# Minibinder mutations against a ChrR-like cupin domain

The target is a ChrR-like cupin domain-containing protein from Pseudomonadota.

Target sequence: MNEMFKAADNAVALKMPLGESLMLKSREIPWQSSDAPGFWVKPLIEDDHQGIRTWLMKVDAGAFSDMHGHSEYEQIYVLEGAFYDQDHEYGPGDFIVRAPGALHTAGSKEGAVVLLFYSPAPTGD

Starting binder sequence: SEEEERRRLTRMIEEGIDKLERMIAESRGLTPEEARENRDFLRFFRSVRRRLKRGGIEIFILEDNLEHLRRIEAKLRAQQ

The predicted pose of the binder on its target:
Amino acid sequence: MNEMFKAADNAVALKMPLGESLMLKSREIPWQSSDAPGFWVKPLIEDDHQGIRTWLMKVDAGAFSDMHGHSEYEQIYVLEGAFYDQDHEYGPGDFIVRAPGALHTAGSKEGAVVLLFYSPAPTGD
Amino acid sequence: SEEEERRRLTRMIEEGIDKLERMIAESRGLTPEEARENRDFLRFFRSVRRRLKRGGIEIFILEDNLEHLRRIEAKLRAQQ
């Protein structure tokens, strides 16, 4: 395992480009553990200045996370398997957007892979 | 039947949310973080209760919602 792939270190995650196009080969990045058992992450973009994160997330079969929320908009696109929350189960090609602070659960009966986009909430005024 | 099971689970969840509201209203000596978390629990489960009125939630999701509620009840009891 290569410690340079830890999400918090930003060793492999991209920053938002200014005038160029960037790429990375996500299949070459190892899955990293998260705070939630059975939820694994693979950061693709981590840009603190823009408030933008793009992650892959893998959910083990039978994993479940109790109620939580995020301060950002969270957009979710299902790539593989099925992912569910307190209201629905989602399959490949389904898309979810959660408002900042919207509380939700998360789980998967048989495993799932999703693409996550986090973007800044409006500050109001 | 599936519809009878849905009604049973819905009733159990509704009763559990009523209990949760009472437990939180009776809580004392909470840290600021615990108080904020309890307000989040109320917001979340009140939203679950509102959604139940529309029906059509998958039975396994209702079962997980109920189990989640039970875990929160246990957490609140441990805070006393």

All structures and binding effects here are inferred by computation, not observed in experiments.

## Phe44→Gln

With Phe44→Gln in binder helix 2, the design ranks far lower than the start, which remains the baseline. The phenyl ring rests against target Met67, Gln86, Leu103, His104 and Thr105, whereas the glutamine version cannot be placed reliably on the target. A polar amide is probably a poor match for this partly hydrophobic loop surface.

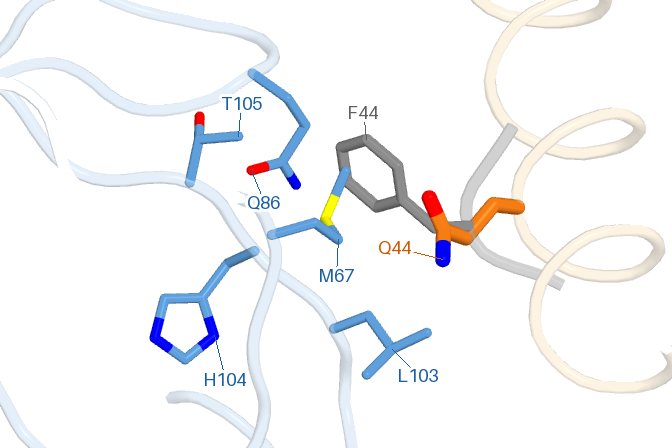
Phe44→Gln, with the old side chain in gray, the new one in orange, and target Met67, Gln86, Leu103, His104 and Thr105 in blue. In every panel, a dashed line is a polar contact in that particular model; only those that persist from model to model count as bonds in the text.

## His68→Tyr

With His68→Tyr in helix 3, the design is predicted to bind better and becomes the baseline. Both rings touch target Phe64, Asp66, Met67 and Thr105 and hydrogen-bond to the Met67 backbone. The contacts alone do not explain the gain, though the larger tyrosine may cover the same patch more fully.

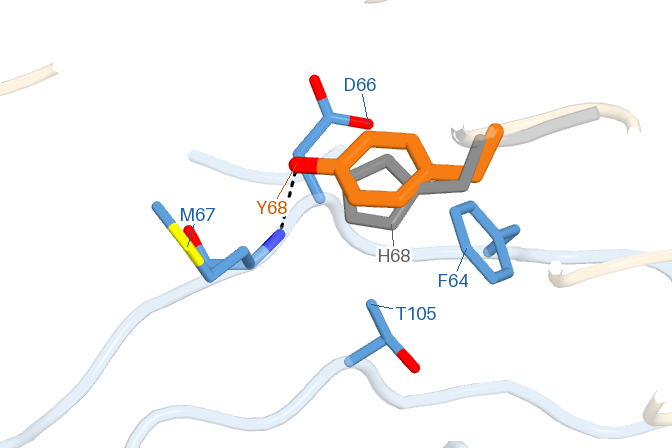
His68→Tyr beside target Phe64, Asp66, Met67 and Thr105.

## Arg70→Lys

Arg70→Lys leaves the ranking about the same, so the baseline keeps arginine. Neither side chain at this helix 3 position makes lasting contact with the target, and the positive charge is preserved.

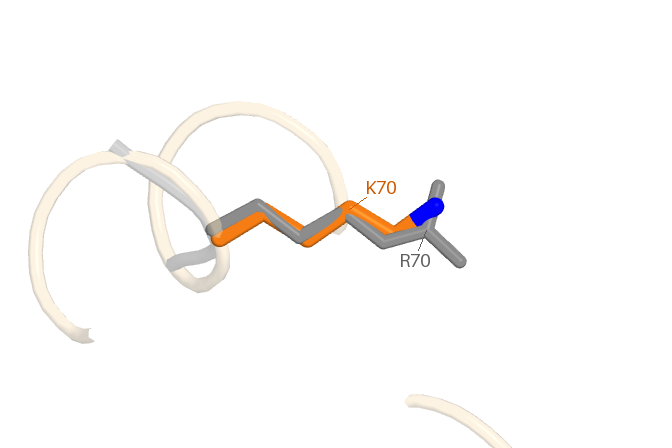
Arg70→Lys, with no target residue near enough to draw.

## Phe41→Tyr

The Phe41→Tyr design ranks roughly level with the baseline and is not carried forward. Either ring reaches from helix 2 to target Met67, and the added hydroxyl appears to find no partner on the target.

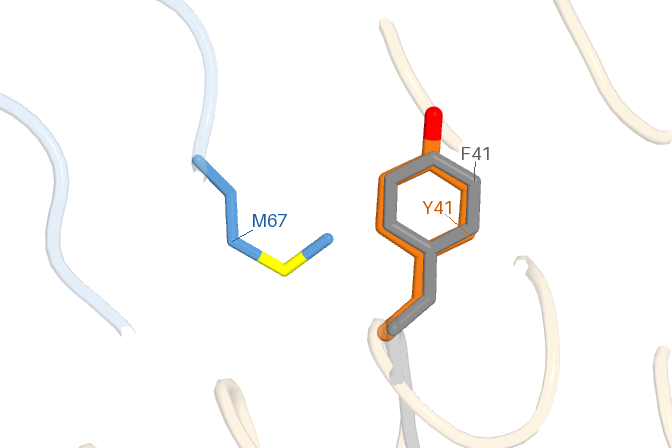
Phe41→Tyr next to target Met67.

## Ile61→His

Ile61→His in helix 3 is a large predicted loss, so isoleucine stays. Isoleucine sits against target Tyr84, Gln86 and His88, while histidine shifts to Asp87, His88 and Glu89 and hydrogen-bonds to the Glu89 backbone. Elsewhere, binder Val48 loses target Gln86, binder Phe60 loses target Glu89, and binder Asp64 loses its hydrogen bond to target Tyr84. The new bond apparently cannot make up for the disturbed fit.

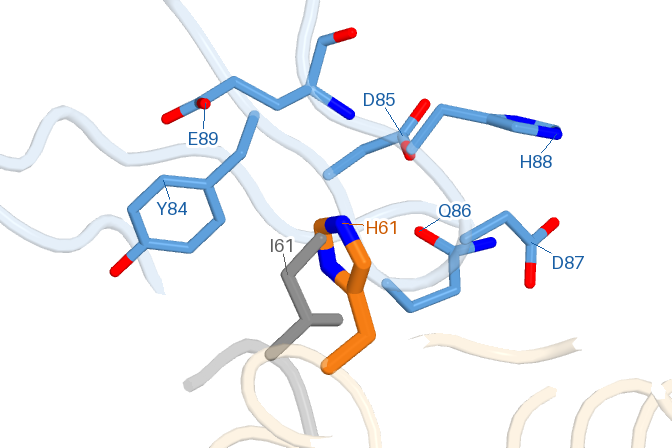
Ile61→His along the target stretch from Tyr84 to Glu89.

## Asp40→Met

Predicted binding is essentially unchanged by Asp40→Met in helix 2, and the mutation is set aside. Methionine meets target Met67 and Leu103 just as aspartate does, and binder Asp64 picks up contact with target Phe64. Hydrophobic neighbors evidently do not guarantee a reward for a more hydrophobic side chain.

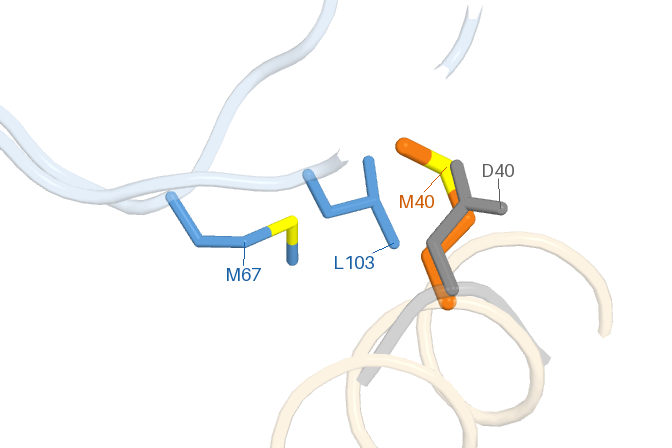
Asp40→Met with target Met67 and Leu103.

## Tyr68→Arg

The Tyr68→Arg design is expected to be a weaker binder than the baseline and is dropped. Arginine forms a salt bridge with target Asp66 and still touches Met67, but gives up Phe64, Thr105 and the backbone hydrogen bond. Binder Asp40, Arg43 and Asp64 also lose their packing against target Met67, Leu103 and Tyr84, respectively. The ring's fit seems to be worth more than a charge pair.

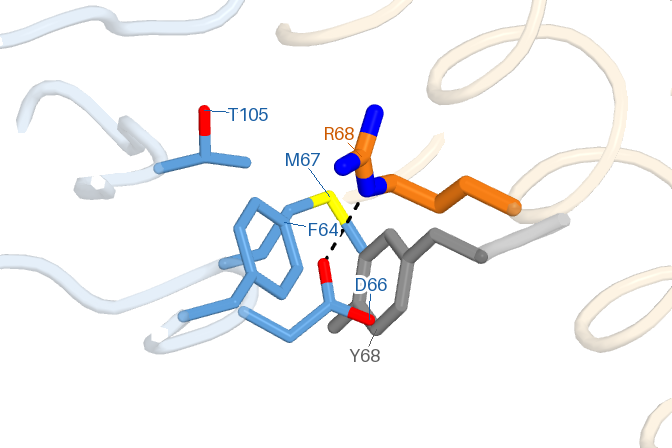
Tyr68→Arg facing target Phe64, Asp66, Met67 and Thr105.

## Phe44→His

Phe44→His ranks far lower, leaving the baseline as it is. Histidine retains target Met67, Gln86, Leu103 and His104 but misses Thr105, and new contacts from binder Asp64 and Arg71 to target Phe64 do not rescue it. Being aromatic is apparently not enough here when the ring is smaller and more polar.

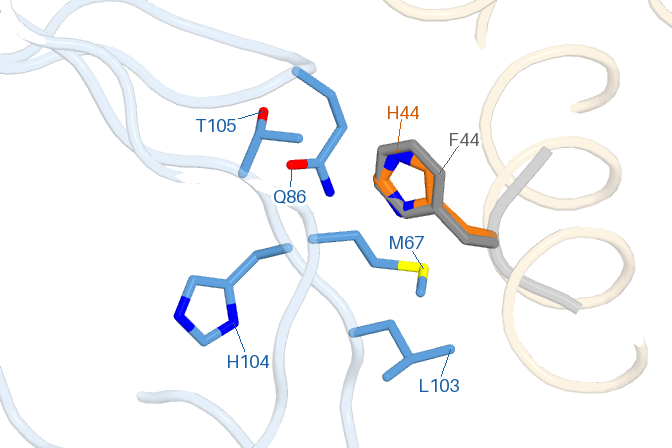
Phe44→His among target Met67, Gln86, Leu103, His104 and Thr105.

## Ile61→Leu

Ile61→Leu is predicted to bind about as well as the baseline and is not adopted. Leucine keeps target Tyr84 and His88 but lets go of Gln86. Binder Asn65 also stops packing against that glutamine, and binder Arg43 loses a hydrogen bond to the target Gly101 backbone. A similarly sized aliphatic group against the target's rings may be what matters most.

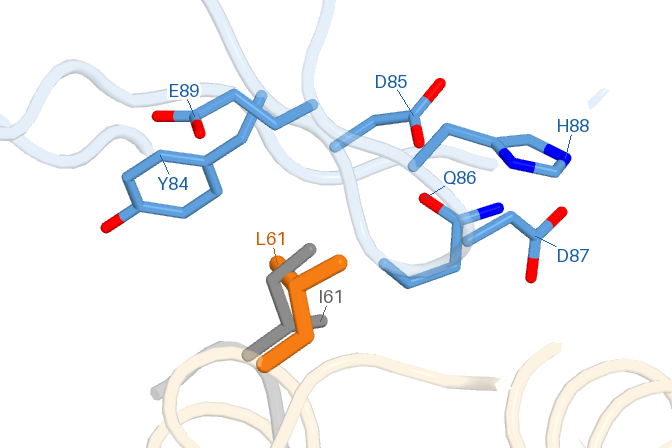
Ile61→Leu beside target residues Tyr84 through Glu89.

## Ile61→Tyr

A much weaker binder is expected from Ile61→Tyr, so Ile61 remains. In place of isoleucine's fit against target Tyr84, Gln86 and His88, there is no dependable bound arrangement to inspect. Taken with histidine and leucine, this suggests a site that suits compact aliphatic side chains and accommodates polar rings poorly.

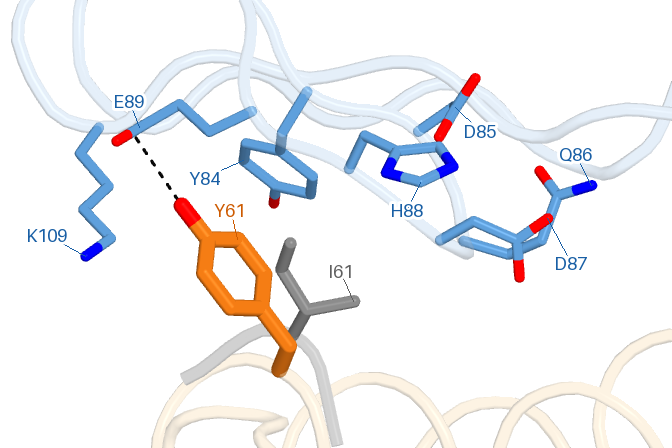
Ile61→Tyr with target Tyr84 through Glu89, plus Lys109.

## Phe60→Asn

Phe60→Asn in helix 3 is predicted to bind worse and is not kept. Phenylalanine spans target Tyr84, Glu89 and Lys109, while the shorter asparagine only grazes the latter two. Binder Ile61 slips from target Gln86 to Asp87, and binder Asp64 trades its hydrogen bond to target Tyr84 for a salt bridge with Lys109. The broad ring likely helps seat this end of the helix.

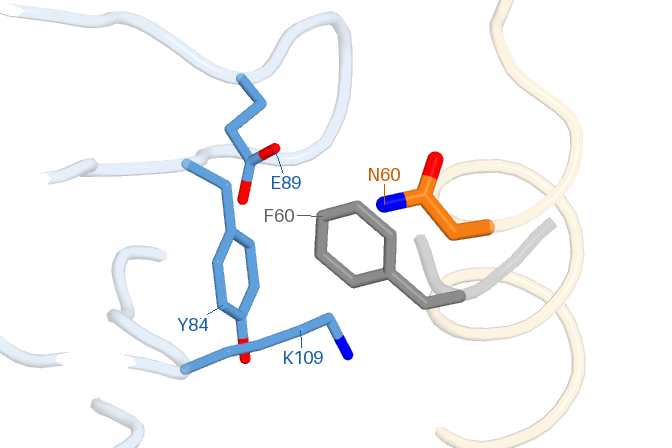
Phe60→Asn near target Tyr84, Glu89 and Lys109.

## Asn65→Arg

The baseline ranks far higher than the Asn65→Arg design and stays in place. From helix 3, asparagine hydrogen-bonds to the backbone of target Gln86. Arginine still touches that residue but bonds to target Thr105 instead, while binder Asp64 gains contact with target Phe64. Backbone hydrogen bonds demand precise geometry, which the short amide probably supplies and the long, charged arginine does not.

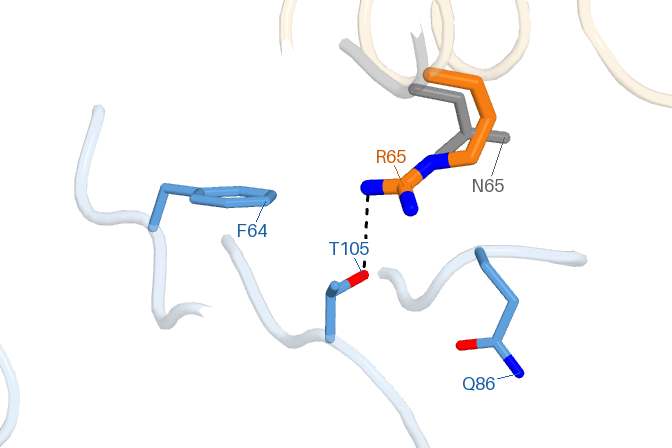
Asn65→Arg with target Phe64, Gln86 and Thr105.

## Met12→Glu

Met12→Glu makes no appreciable difference to the ranking, and methionine is retained. This helix 1 position has no persistent target contact with either residue, which may be why the added charge matters so little.

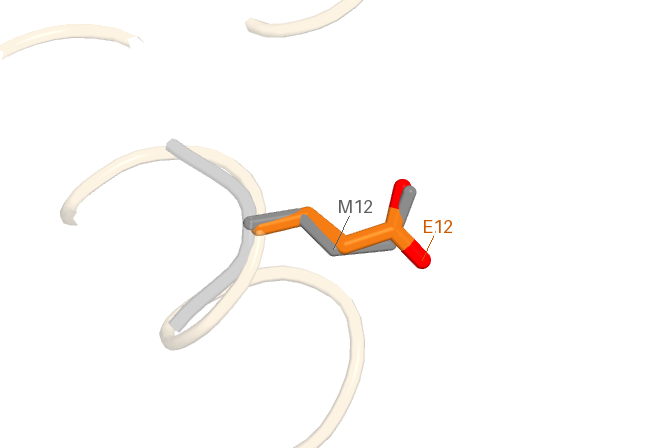
Met12→Glu, with no target residue within drawing range.

## Phe44→Leu

Phe44→Leu brings a predicted loss and is discarded. Leucine holds on to target Met67, Gln86 and Leu103 but falls short of His104 and Thr105, while binder Ile61 adds contact with target Glu89. The penalty is milder than with glutamine or histidine, suggesting that hydrophobicity does part of the job and the phenyl ring's reach does the rest.

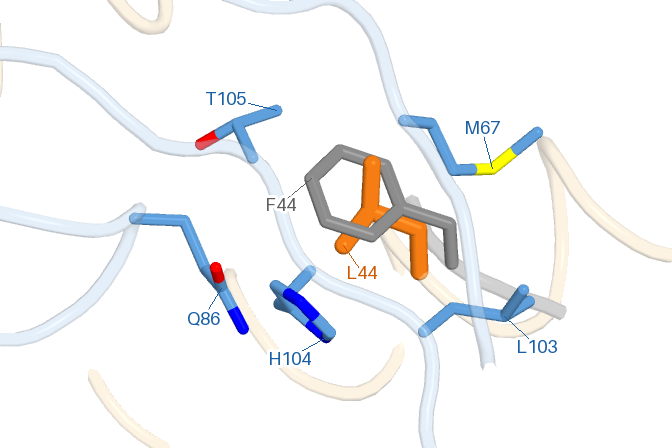
Phe44→Leu against target Met67, Gln86, Leu103, His104 and Thr105.

## Tyr68→Ile

Tyr68→Ile ranks lower, so tyrosine carries on. Isoleucine only brushes target Phe64, Asp66, Met67 and Thr105, and its side chain cannot form the backbone hydrogen bond. Binder Arg51 gains target His88, but binder Asp40, Arg43 and Phe44 lose their packing against target Met67, Leu103 and Thr105, respectively. As with arginine, removing the ring seems to loosen helix 2's hold too.

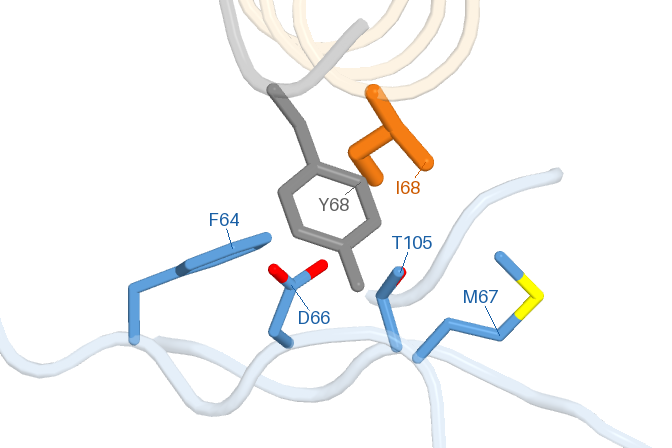
Tyr68→Ile near target Phe64, Asp66, Met67 and Thr105.

## Asp64→Lys

Asp64→Lys in binder helix 3 is a predicted gain and joins Tyr68 in the baseline. Lysine still lies against target Tyr84 but lacks aspartate's hydrogen bond to it, so the contacts do not account for the result. One possibility is that a positive charge better suits a target surface bearing Asp66, Asp85, Asp87 and Glu89.

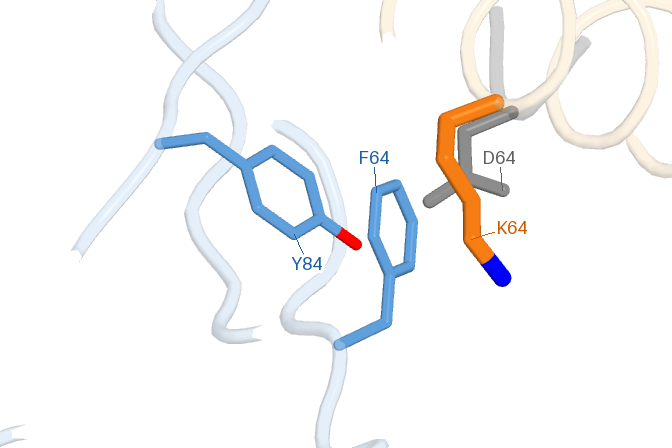
Binder Asp64→Lys beside target Phe64 and Tyr84.

## Glu58→Lys

Adding Glu58→Lys gives a design that is expected to be a stronger binder, and it takes over as the baseline. Glutamate in this binder loop puts a negative charge close to target Glu89. Lysine instead rests against that residue and forms a salt bridge with it, and binder Ile61 now reaches it too. Turning repulsion into attraction is the likely benefit.

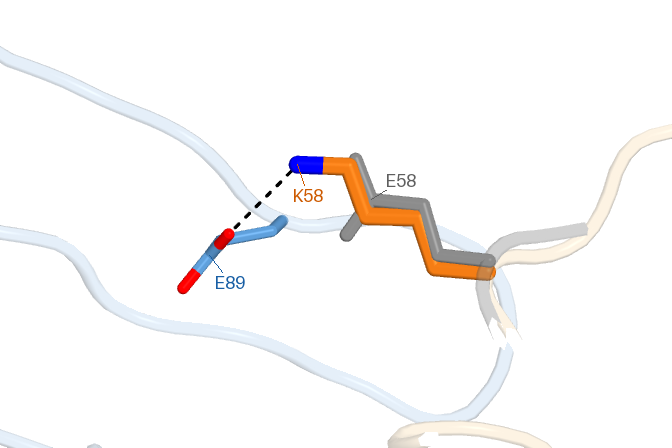
Glu58→Lys opposite target Glu89.

## Tyr68→His

Reverting with Tyr68→His, now alongside both new lysines, is predicted to worsen binding, and the baseline stands. Histidine preserves the contacts with target Phe64, Asp66 and Met67, including the backbone hydrogen bond, but loses Thr105. Binder Lys64 gains contact with target Phe64. The result again fits the idea that tyrosine fills this patch better.

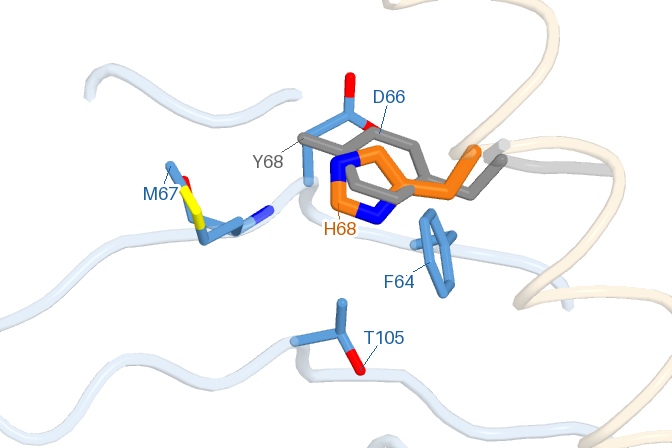
Tyr68→His with target Phe64, Asp66, Met67 and Thr105.

## Asp40→Glu

Asp40→Glu ranks about even with the baseline and is left out. Both acids touch target Met67 and Leu103. Since methionine behaves similarly, this position seems fairly indifferent to length and charge among the residues tried.

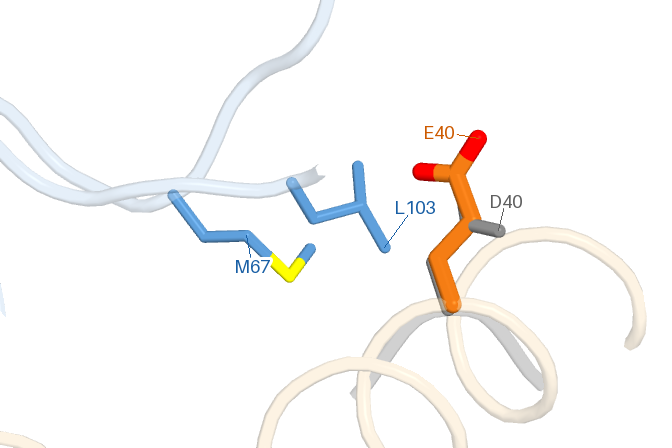
Asp40→Glu alongside target Met67 and Leu103.

## His68→Tyr + Asp64→Lys + Glu58→Lys

The best design overall carries His68→Tyr + Asp64→Lys + Glu58→Lys. It ranks far higher than the start, and its interface is predicted with confidence.

Final binder sequence: SEEEERRRLTRMIEEGIDKLERMIAESRGLTPEEARENRDFLRFFRSVRRRLKRGGIKIFILEKNLEYLRRIEAKLRAQQ

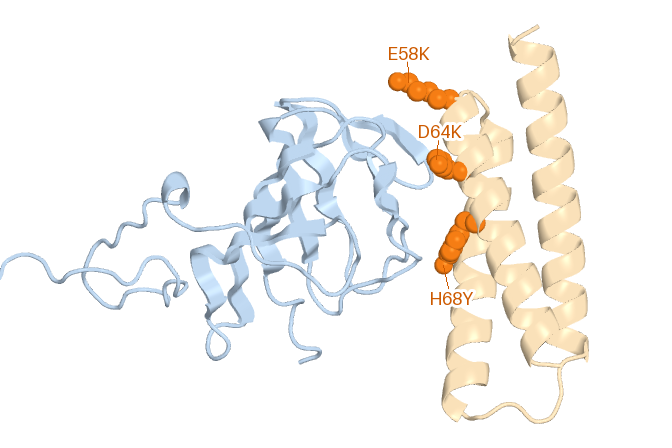
The whole final complex, with the target in pale blue, the binder in pale orange, and side chains that differ from the start as orange spheres.

## What this target wants from a binder

The predictions favor large aromatic side chains against the target loops around Met67 and Thr105. Binder position 44 does best with phenylalanine: leucine ranks lower, and glutamine and histidine far lower. Position 68 prefers tyrosine, which combines broad contact with a backbone hydrogen bond, over histidine, arginine or isoleucine.

Along the target stretch from Tyr84 to Glu89, the favored binder residues are phenylalanine at 60, a compact aliphatic such as isoleucine or leucine at 61, and asparagine at 65 for its bond to the target Gln86 backbone. Lysine outranks the acidic residues at binder positions 58 and 64, with a direct salt bridge only from 58. The mutations tried at binder positions 12, 40, 41 and 70 make little predicted difference.

The predictions argue against polar rings at binder positions 44 and 61, and against a negative charge beside target Glu89. Nor do they reward positive charge everywhere: arginine at 65 or 68 makes a new polar contact yet ranks lower, probably because it sacrifices a closer fit and a hydrogen bond to the target backbone.